Interviewer: The target is the response regulator PleD, with this sequence: MPSRDDILHAKILVVDDSADNVELMLEILREAGYTDVSSTMLPEQVCPMHRQHCYDLILLDLQMPGLNGFQVMKGLKEIEQGGYLPVLALTAQPSFKIAALEAGARDFISKPFDLLEVHKRIHNMLEVRLL

The starting binder is a nanobody: QVQLQESGGGLVQAGGSLRLSCAASGSLSSLNLVGWYRQAPGKQRELVAVIVSRRTNYADSVKGRFTISRDNAKNTVYLQMDSLRPEDTAVYYCNAENLRDLLLDYWGQGTQVTVSS

Predicted structure:
Amino acid sequence: MPSRDDILHAKILVVDDSADNVELMLEILREAGYTDVSSTMLPEQVCPMHRQHCYDLILLDLQMPGLNGFQVMKGLKEIEQGGYLPVLALTAQPSFKIAALEAGARDFISKPFDLLEVHKRIHNMLEVRLL
Amino acid sequence: QVQLQESGGGLVQAGGSLRLSCAASGSLSSLNLVGWYRQAPGKQRELVAVIVSRRTNYADSVKGRFTISRDNAKNTVYLQMDSLRPEDTAVYYCNAENLRDLLLDYWGQGTQVTVSS
Repeated sequence: MPSRDDILHAKILVVDDSADNVELMLEILREAGYTDVSSTMLPEQVCPMHRQHCYDLILLDLQMPGLNGFQVMKGLKEIEQGGYLPVLALTAQPSFKIAALEAGARDFISKPFDLLEVHKRIHNMLEVRLL
Repeated sequence: QVQLQESGGGLVQAGGSLRLSCAASGSLSSLNLVGWYRQAPGKQRELVAVIVSRRTNYADSVKGRFTISRDNAKNTVYLQMDSLRPEDTAVYYCNAENLRDLLLDYWGQGTQVTVSS
């Protein structure tokens, strides 16, 4: 029974190696009313940040230089120890859909994604997670 | 309810310019996400340009060539397209949304842009 206020106070992490994509997503989420949104452009920081802050949802770009987004999801799965994995995966390669879901992502959006769909998916995922 | 109608499409030679307009039937001031998407034949729809609040963002393929703007007094969103290329050929769609109300999400019918080589 999460209230709208509980959803809007959820801890969200945005992970993308493009500053423009990060700033756009931060602005969308702020304008939608989310109050606790963080970001990183460094995939190697995702697992340490999640251990420390226990995010309710992580928006993860799978196609970042240097570190495969699937390796990040594997690390997150170890932190969650078989629990619900709070990841919305984003990629430009639709062929990654099955692999992302098999790796434990809760949902998947293909790039170029509809920005209006992303925030609606975020709302729905948080509604379920915070039950 | 807001209805969106695109105009300004057409045929243009490579290197030319077009200005697309998206007229709204009601106030755009409550619609804090406005954008332009395009869809070429056989391809998925892609984001071209967006305004969220006062921040603009562009697809890499159009940065420096396209400019999005809005005029709330005229209830209109614009896409200025300069230095057009044949790969810009697509149907262009306008979108506007209130990010705090999931039911306030509006799309236009689309306008064709064709860039000849």

Every structure and binding outcome we discuss is computed rather than measured.

The first design changes the binder's Asn32 to Arg, Asn57 to Tyr and Leu99 to Thr. Is it predicted to be the better binder?

Designer: No, it is predicted to be far worse. Originally, Asn32 hydrogen-bonds to target Glu31, Asn57 meets target Asp20 and Leu24, and Leu99 in CDR3 nestles against target Ile28, Glu31, Ala32 and His119. The variant has no reliable placement, and the three effects cannot be separated.

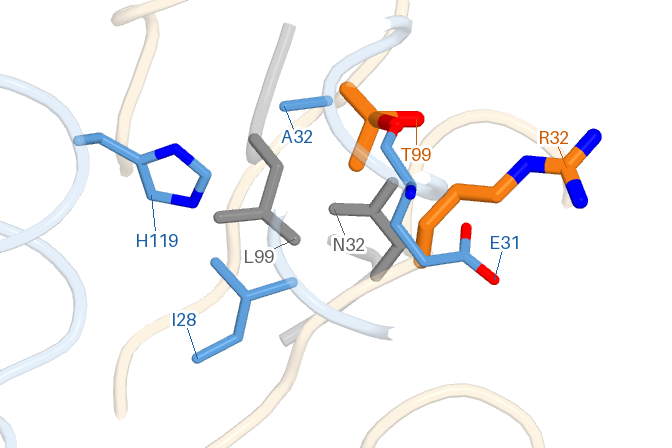
Binder Leu99 to Thr and Asn32 to Arg, with old side chains gray, new ones orange, and target Ile28, Glu31, Ala32 and His119 blue. Only one of the repeated predictions is pictured each time, with dashes for its possible hydrogen bonds; the description keeps to bonds found in a majority of the models.

Interviewer: How does Arg55 to Asp bind compared with the starting design?

Designer: Far more weakly, the model predicts. Arg55 in CDR2 lies against target Glu23 and Glu27. Aspartate would bring a negative charge to that acidic stretch of helix, so repulsion may be why no convincing complex emerges.

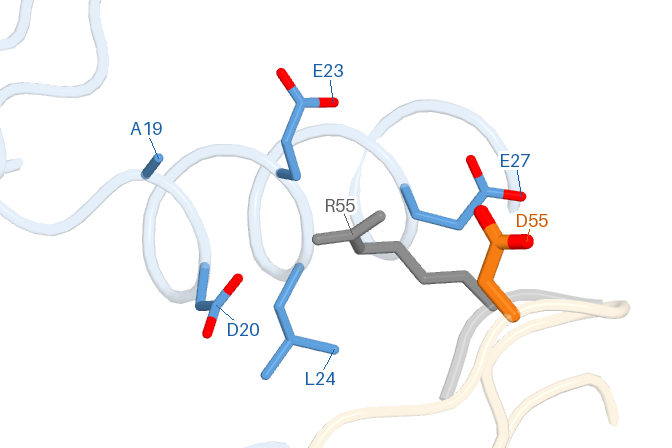
Binder Arg55 to Asp, overlaid on the earlier pose near target Asp20, Glu23, Leu24 and Glu27.

Interviewer: Is binding worse or better with Ser53 to Gly?

Designer: Better, by prediction. Ser53 in CDR2 rests on target Glu31. Glycine only grazes target Glu27 and Glu31, but the binder's neighbouring Arg54 gains a backbone hydrogen bond to that Glu27. Glycine's flexibility may let the loop settle more comfortably. This design becomes the incumbent, on which we build.

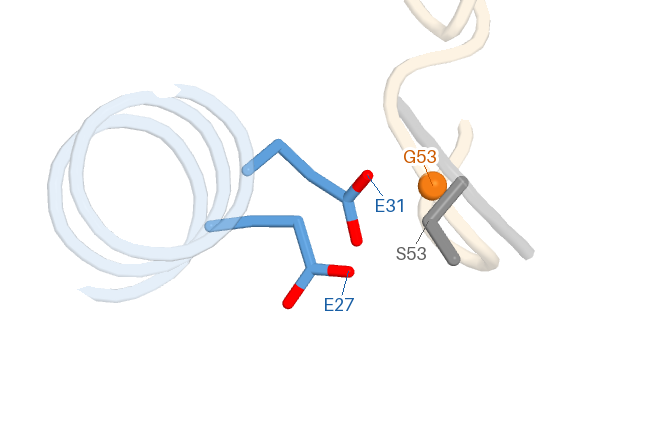
Binder Ser53 to Gly beside target Glu27 and Glu31.

Interviewer: Are Leu99 to Tyr, Arg100 to Lys and Asp101 to Tyr together enhancing, neutral or detrimental?

Designer: Strongly detrimental to predicted affinity. In this stretch of CDR3, Arg100 hydrogen-bonds through its backbone to target Arg4 and also bonds to the backbone of target Glu31, while Asp101 hardly reaches that arginine. Tyrosine may be too bulky for Leu99's place by target Ile28 and His119, but without a dependable pose that is conjecture.

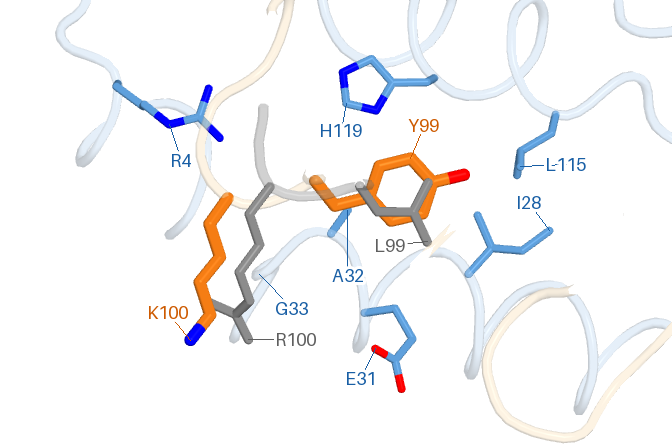
Binder Leu99 to Tyr and Arg100 to Lys near target Arg4, Ile28, Glu31, Ala32 and His119.

Interviewer: Do Arg54 to Phe, Arg55 to Ser and Leu99 to Val make a better binder?

Designer: No, the prediction is far worse, with no trustworthy binding position. The incumbent's Arg54 and Arg55 both meet target Glu27, so two positive charges disappear beside an acidic surface. Valine may also be too short to match leucine's packing against target Ile28 and Ala32.

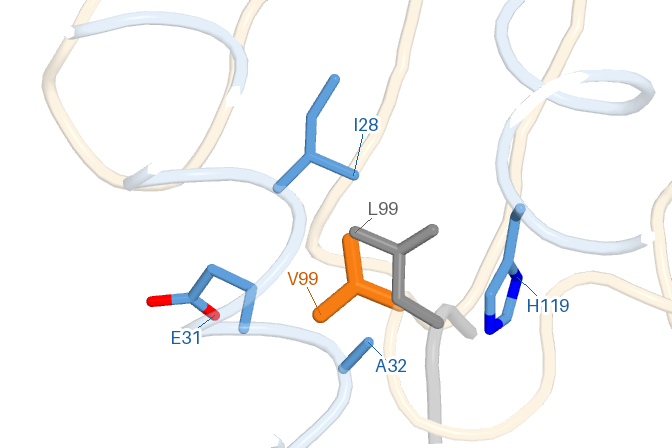
Binder Leu99 to Val, overlaid on the earlier pose with target Ile28, Glu31, Ala32 and His119.

Interviewer: How does a design with Gly53 to Glu and Arg55 to Gly compare with the incumbent?

Designer: It is expected to bind much more weakly. It adds an acid where Gly53 skims target Glu27 and Glu31, and removes the arginine lying along target Glu23 and Glu27. The model cannot place it with confidence, though both substitutions plausibly worsen the charge match.

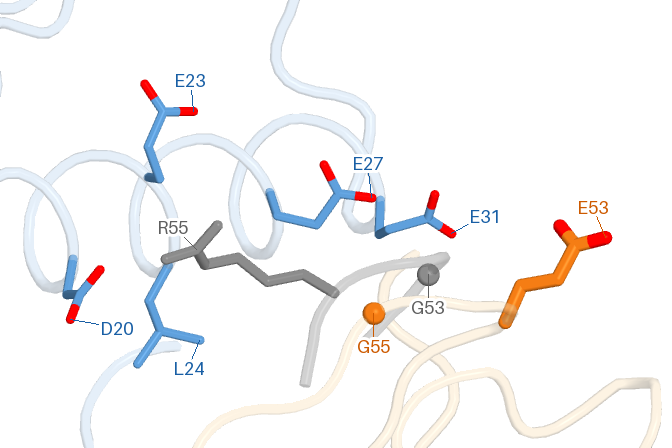
Binder Arg55 to Gly and Gly53 to Glu, overlaid on the earlier pose with target Glu23, Glu27 and Glu31.

Interviewer: Is binding worse or better with Asn57 to Phe and Glu97 to Tyr?

Designer: Better, as computed. In CDR2, Asn57 touches target Leu24, whereas phenylalanine spreads across target Glu23, Leu24 and Glu27. In CDR3, Tyr97 keeps glutamate's contact with target Leu116, and an uncharged ring probably suits that hydrophobic partner.

Meanwhile, binder Arg55 trades packing for a salt bridge with target Glu23, Arg54 loses its backbone hydrogen bond, and binder Asp60 approaches the like-charged target Asp20. Neither substitution can be credited alone, and both join Gly53 in the incumbent.

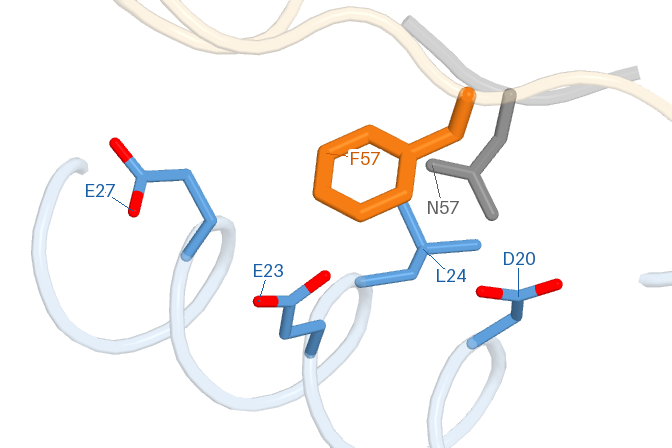
Binder Asn57 to Phe with target Asp20, Glu23, Leu24 and Glu27.

Interviewer: How would you classify the effect of Arg55 to Thr with Arg100 to Glu?

Designer: Severely detrimental, according to the prediction. Threonine cannot keep the salt bridge to target Glu23, and glutamate would put a negative charge near target Glu31, whose backbone Arg100 contacts. Charge is a likely cause, but there is no credible pose to check it against.

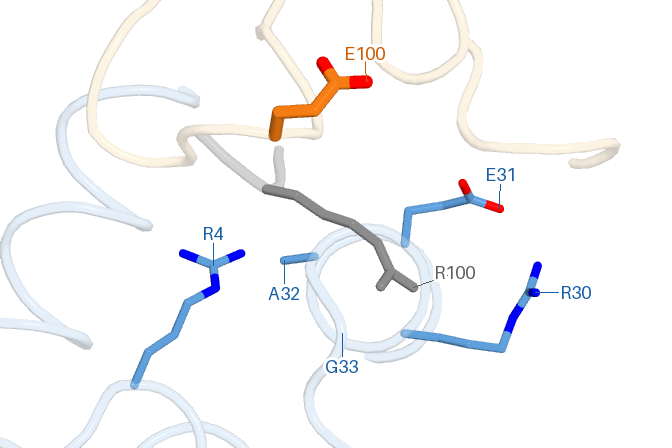
Binder Arg100 to Glu near target Arg4, Glu31 and Ala32.

Interviewer: Is a design with Val52 to Ala, Leu99 to Tyr and Leu102 to Tyr predicted to bind better?

Designer: No, it is predicted to bind far worse. Val52 in CDR2 covers target Glu27, Ile28 and Glu31. Leu99 packs nearby and makes a backbone hydrogen bond to target His119, while Leu102 in CDR3 leans on target His119 and His123. Shrinking one side chain and enlarging the others may spoil the fit, though the new arrangement is unresolved.

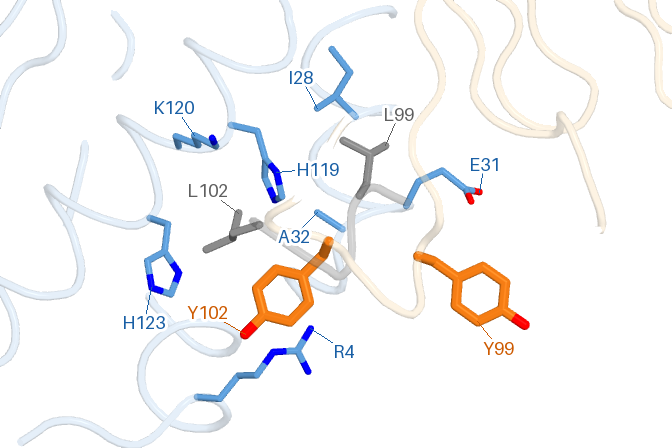
Binder Leu99 to Tyr and Leu102 to Tyr, overlaid on the earlier pose with target Ile28, Ala32, His119 and His123.

Interviewer: How does binding compare after Val52 to Phe, Gly53 to Ser and Leu102 to Pro?

Designer: It is modelled as weaker. Phe52 keeps valine's partners and adds target Leu24 and Leu115, and Ser53 hydrogen-bonds to target Glu27, but Pro102 only brushes the histidines that leucine covered. The binder also shifts: its framework Tyr37 hydrogen-bonds to target Asp114 instead of the backbone of target Leu115, and its Glu46 leaves target Pro112. The new contacts apparently fail to repay those disturbed.

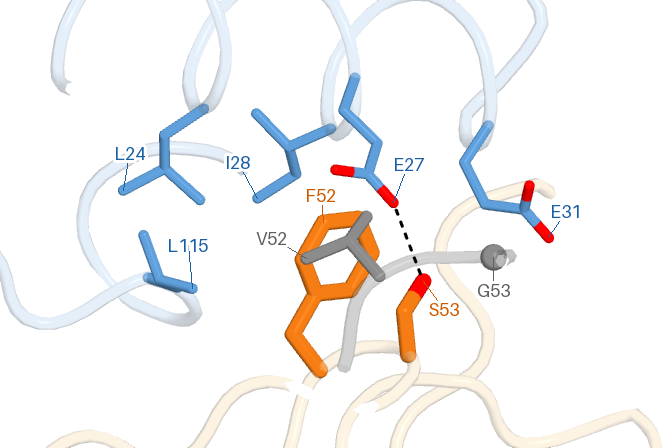
Binder Val52 to Phe and Gly53 to Ser with target Leu24, Glu27, Ile28, Glu31 and Leu115.

Interviewer: Is binding worse or better with Val50 to Leu, Leu99 to Ile and Leu102 to Thr?

Designer: Worse, in the prediction. Leu50 in CDR2 still meets target Leu115, Ile99 retains leucine's partners, and Thr102 exchanges target His123 for Leu116 and Lys120. However, binder Tyr37 and Leu47 lose their hold on target Leu115, and binder Asn32 loses its bond to the backbone of target Glu31. Modest changes of shape may be unsettling contacts elsewhere.

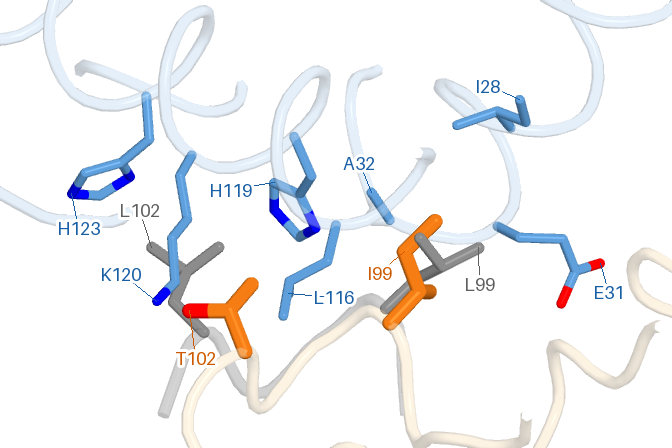
Binder Leu99 to Ile and Leu102 to Thr with target Ile28, Leu116, His119, Lys120 and His123.

Interviewer: Are Leu31 to Met, Val34 to Leu and Asp105 to Tyr enhancing, neutral or detrimental?

Designer: Enhancing, for computed affinity. Asp105 in CDR3 touches target Leu116, while tyrosine reaches both that leucine and target Lys120, which binder Leu102 now contacts too. A ring can lie along the hydrocarbon part of a lysine, which may help. Positions 31 and 34 in CDR1 make no consistent target contact before or after, but could act indirectly. All three substitutions enter the incumbent.

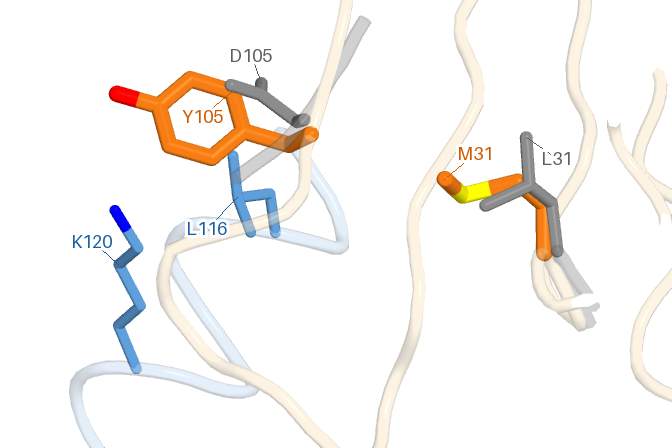
Binder Asp105 to Tyr and Leu31 to Met, shown with target Leu116 and Lys120.

Interviewer: Do Tyr97 to Phe and Tyr105 to Asn give the better binder?

Designer: No, that is predicted to be worse. In the incumbent, Tyr97 sits against target Leu116 and His119 and hydrogen-bonds to the histidine. Phenylalanine, lacking the hydroxyl, keeps only the leucine contact. Asn105 scarcely reaches target Leu116 and gives up Lys120, and the salt bridge from framework Arg45 to target Asp114 also disappears.

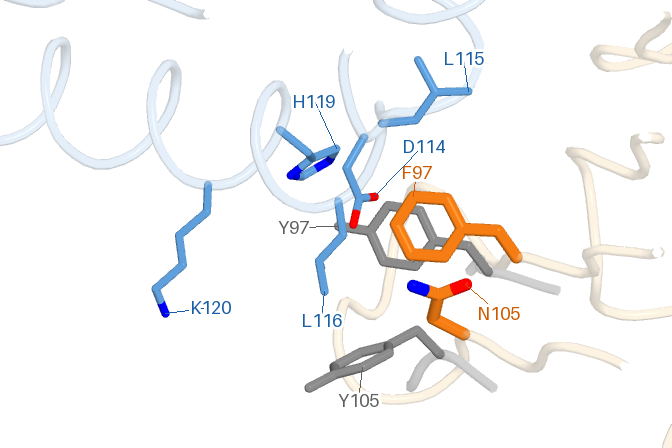
Binder Tyr97 to Phe and Tyr105 to Asn with target Asp114, Leu116, His119 and Lys120.

Interviewer: How does a design with Val52 to Leu, Gly53 to Lys and Arg100 to Leu bind relative to the incumbent?

Designer: More weakly, as modelled. Leu52 keeps target Glu27 but loses Ile28 and Glu31, and Lys53, like glycine, only skirts that Glu31. Leu100 and binder Asn32 each lose a hydrogen bond to it as well. A looser grip on this part of the helix may explain the result.

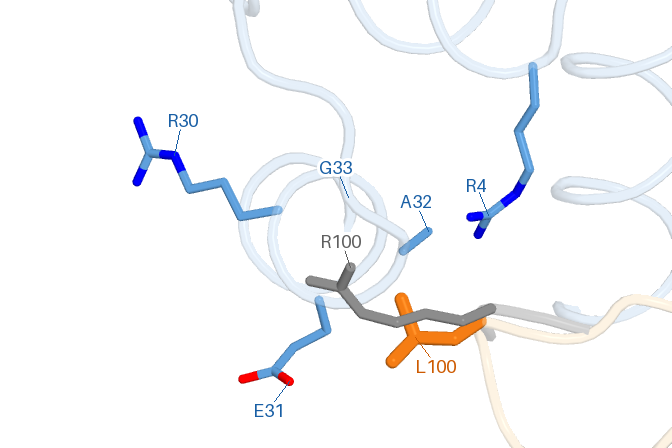
Binder Arg100 to Leu near target Arg4, Glu31 and Ala32.

Interviewer: Is binding worse or better with Val50 to Phe, Tyr97 to Phe and Leu102 to Ile?

Designer: Far worse, by prediction. Phe50 meets target Leu115 as valine does, Phe97 loses the hydrogen bond to target His119, and Ile102 leaves that histidine while keeping target Lys120 and His123. These small differences do not fully explain so large a drop.

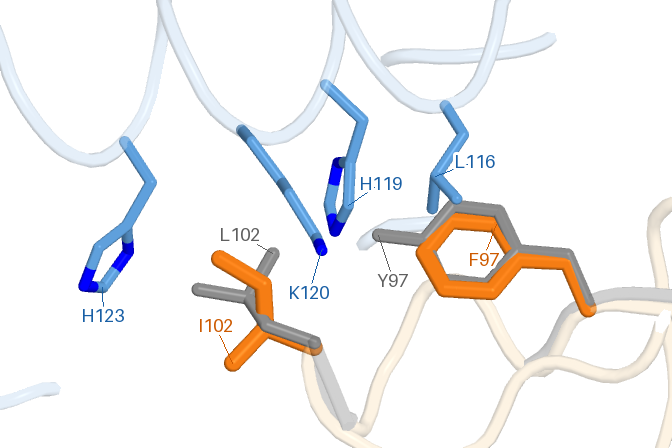
Binder Leu102 to Ile and Tyr97 to Phe with target Leu116, His119, Lys120 and His123.

Interviewer: How would you classify Arg100 to Val with Leu102 to Met?

Designer: Neutral, with predicted binding about the same. Val100 keeps the backbone hydrogen bond to target Arg4 but loses target Glu31 and Ala32. Met102 still covers target His119 and His123 and makes a backbone hydrogen bond to target Lys120, which binder Tyr105 no longer rests on. Gains and losses may cancel, and the incumbent stays.

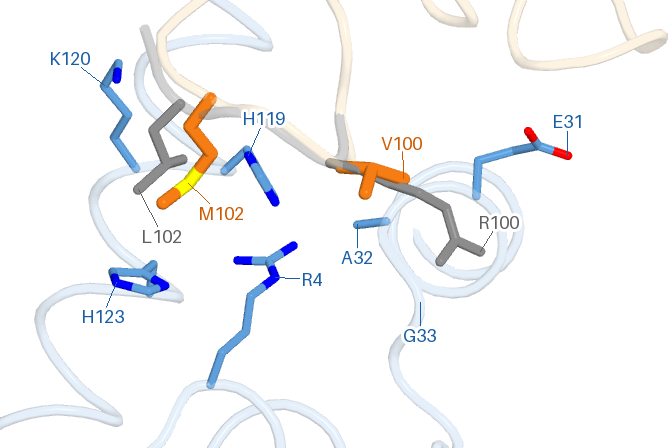
Binder Leu102 to Met and Arg100 to Val with target Arg4, Glu31, His119, Lys120 and His123.

Interviewer: Which design is best overall?

Designer: The one combining Leu31 to Met, Val34 to Leu, Ser53 to Gly, Asn57 to Phe, Glu97 to Tyr and Asp105 to Tyr. It is predicted to bind far better than the start, with a confidently modelled interface.

Its sequence is: QVQLQESGGGLVQAGGSLRLSCAASGSLSSMNLLGWYRQAPGKQRELVAVIVGRRTFYADSVKGRFTISRDNAKNTVYLQMDSLRPEDTAVYYCNAYNLRDLLLYYWGQGTQVTVSS

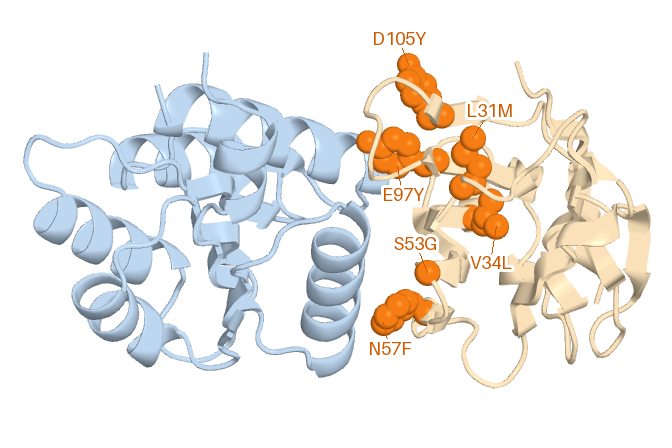
The whole final complex, with the target pale blue, the binder pale orange and side chains that differ from the start as orange spheres.

Interviewer: What does this target want from a binder?

Designer: Along the target's acidic helix, the predictions favor Arg55 for its positive charge, Phe57 for broad packing, a compact Val52 against target Ile28, and a tiny Gly53. Only positions 53 and 55 are tested singly, so the other preferences are inferred from combinations.

In CDR3, they favor Leu99 between target Ile28 and His119, Tyr97 with its hydrogen bond to that histidine, Tyr105 across target Leu116 and Lys120, and leucine, or perhaps methionine, at 102. Position 100 seems more tolerant, possibly because its bond to target Arg4 uses the backbone. The favored design also keeps binder Tyr37, Leu47 and Val50 at target Leu115, and salt bridges from framework Arg45 and Lys63 to target Asp114 and Asp20, respectively.

The predictions argue against acidic side chains facing the target's glutamates, against giving up Arg55 or Leu99, and against extra bulk at binder positions 50 and 52.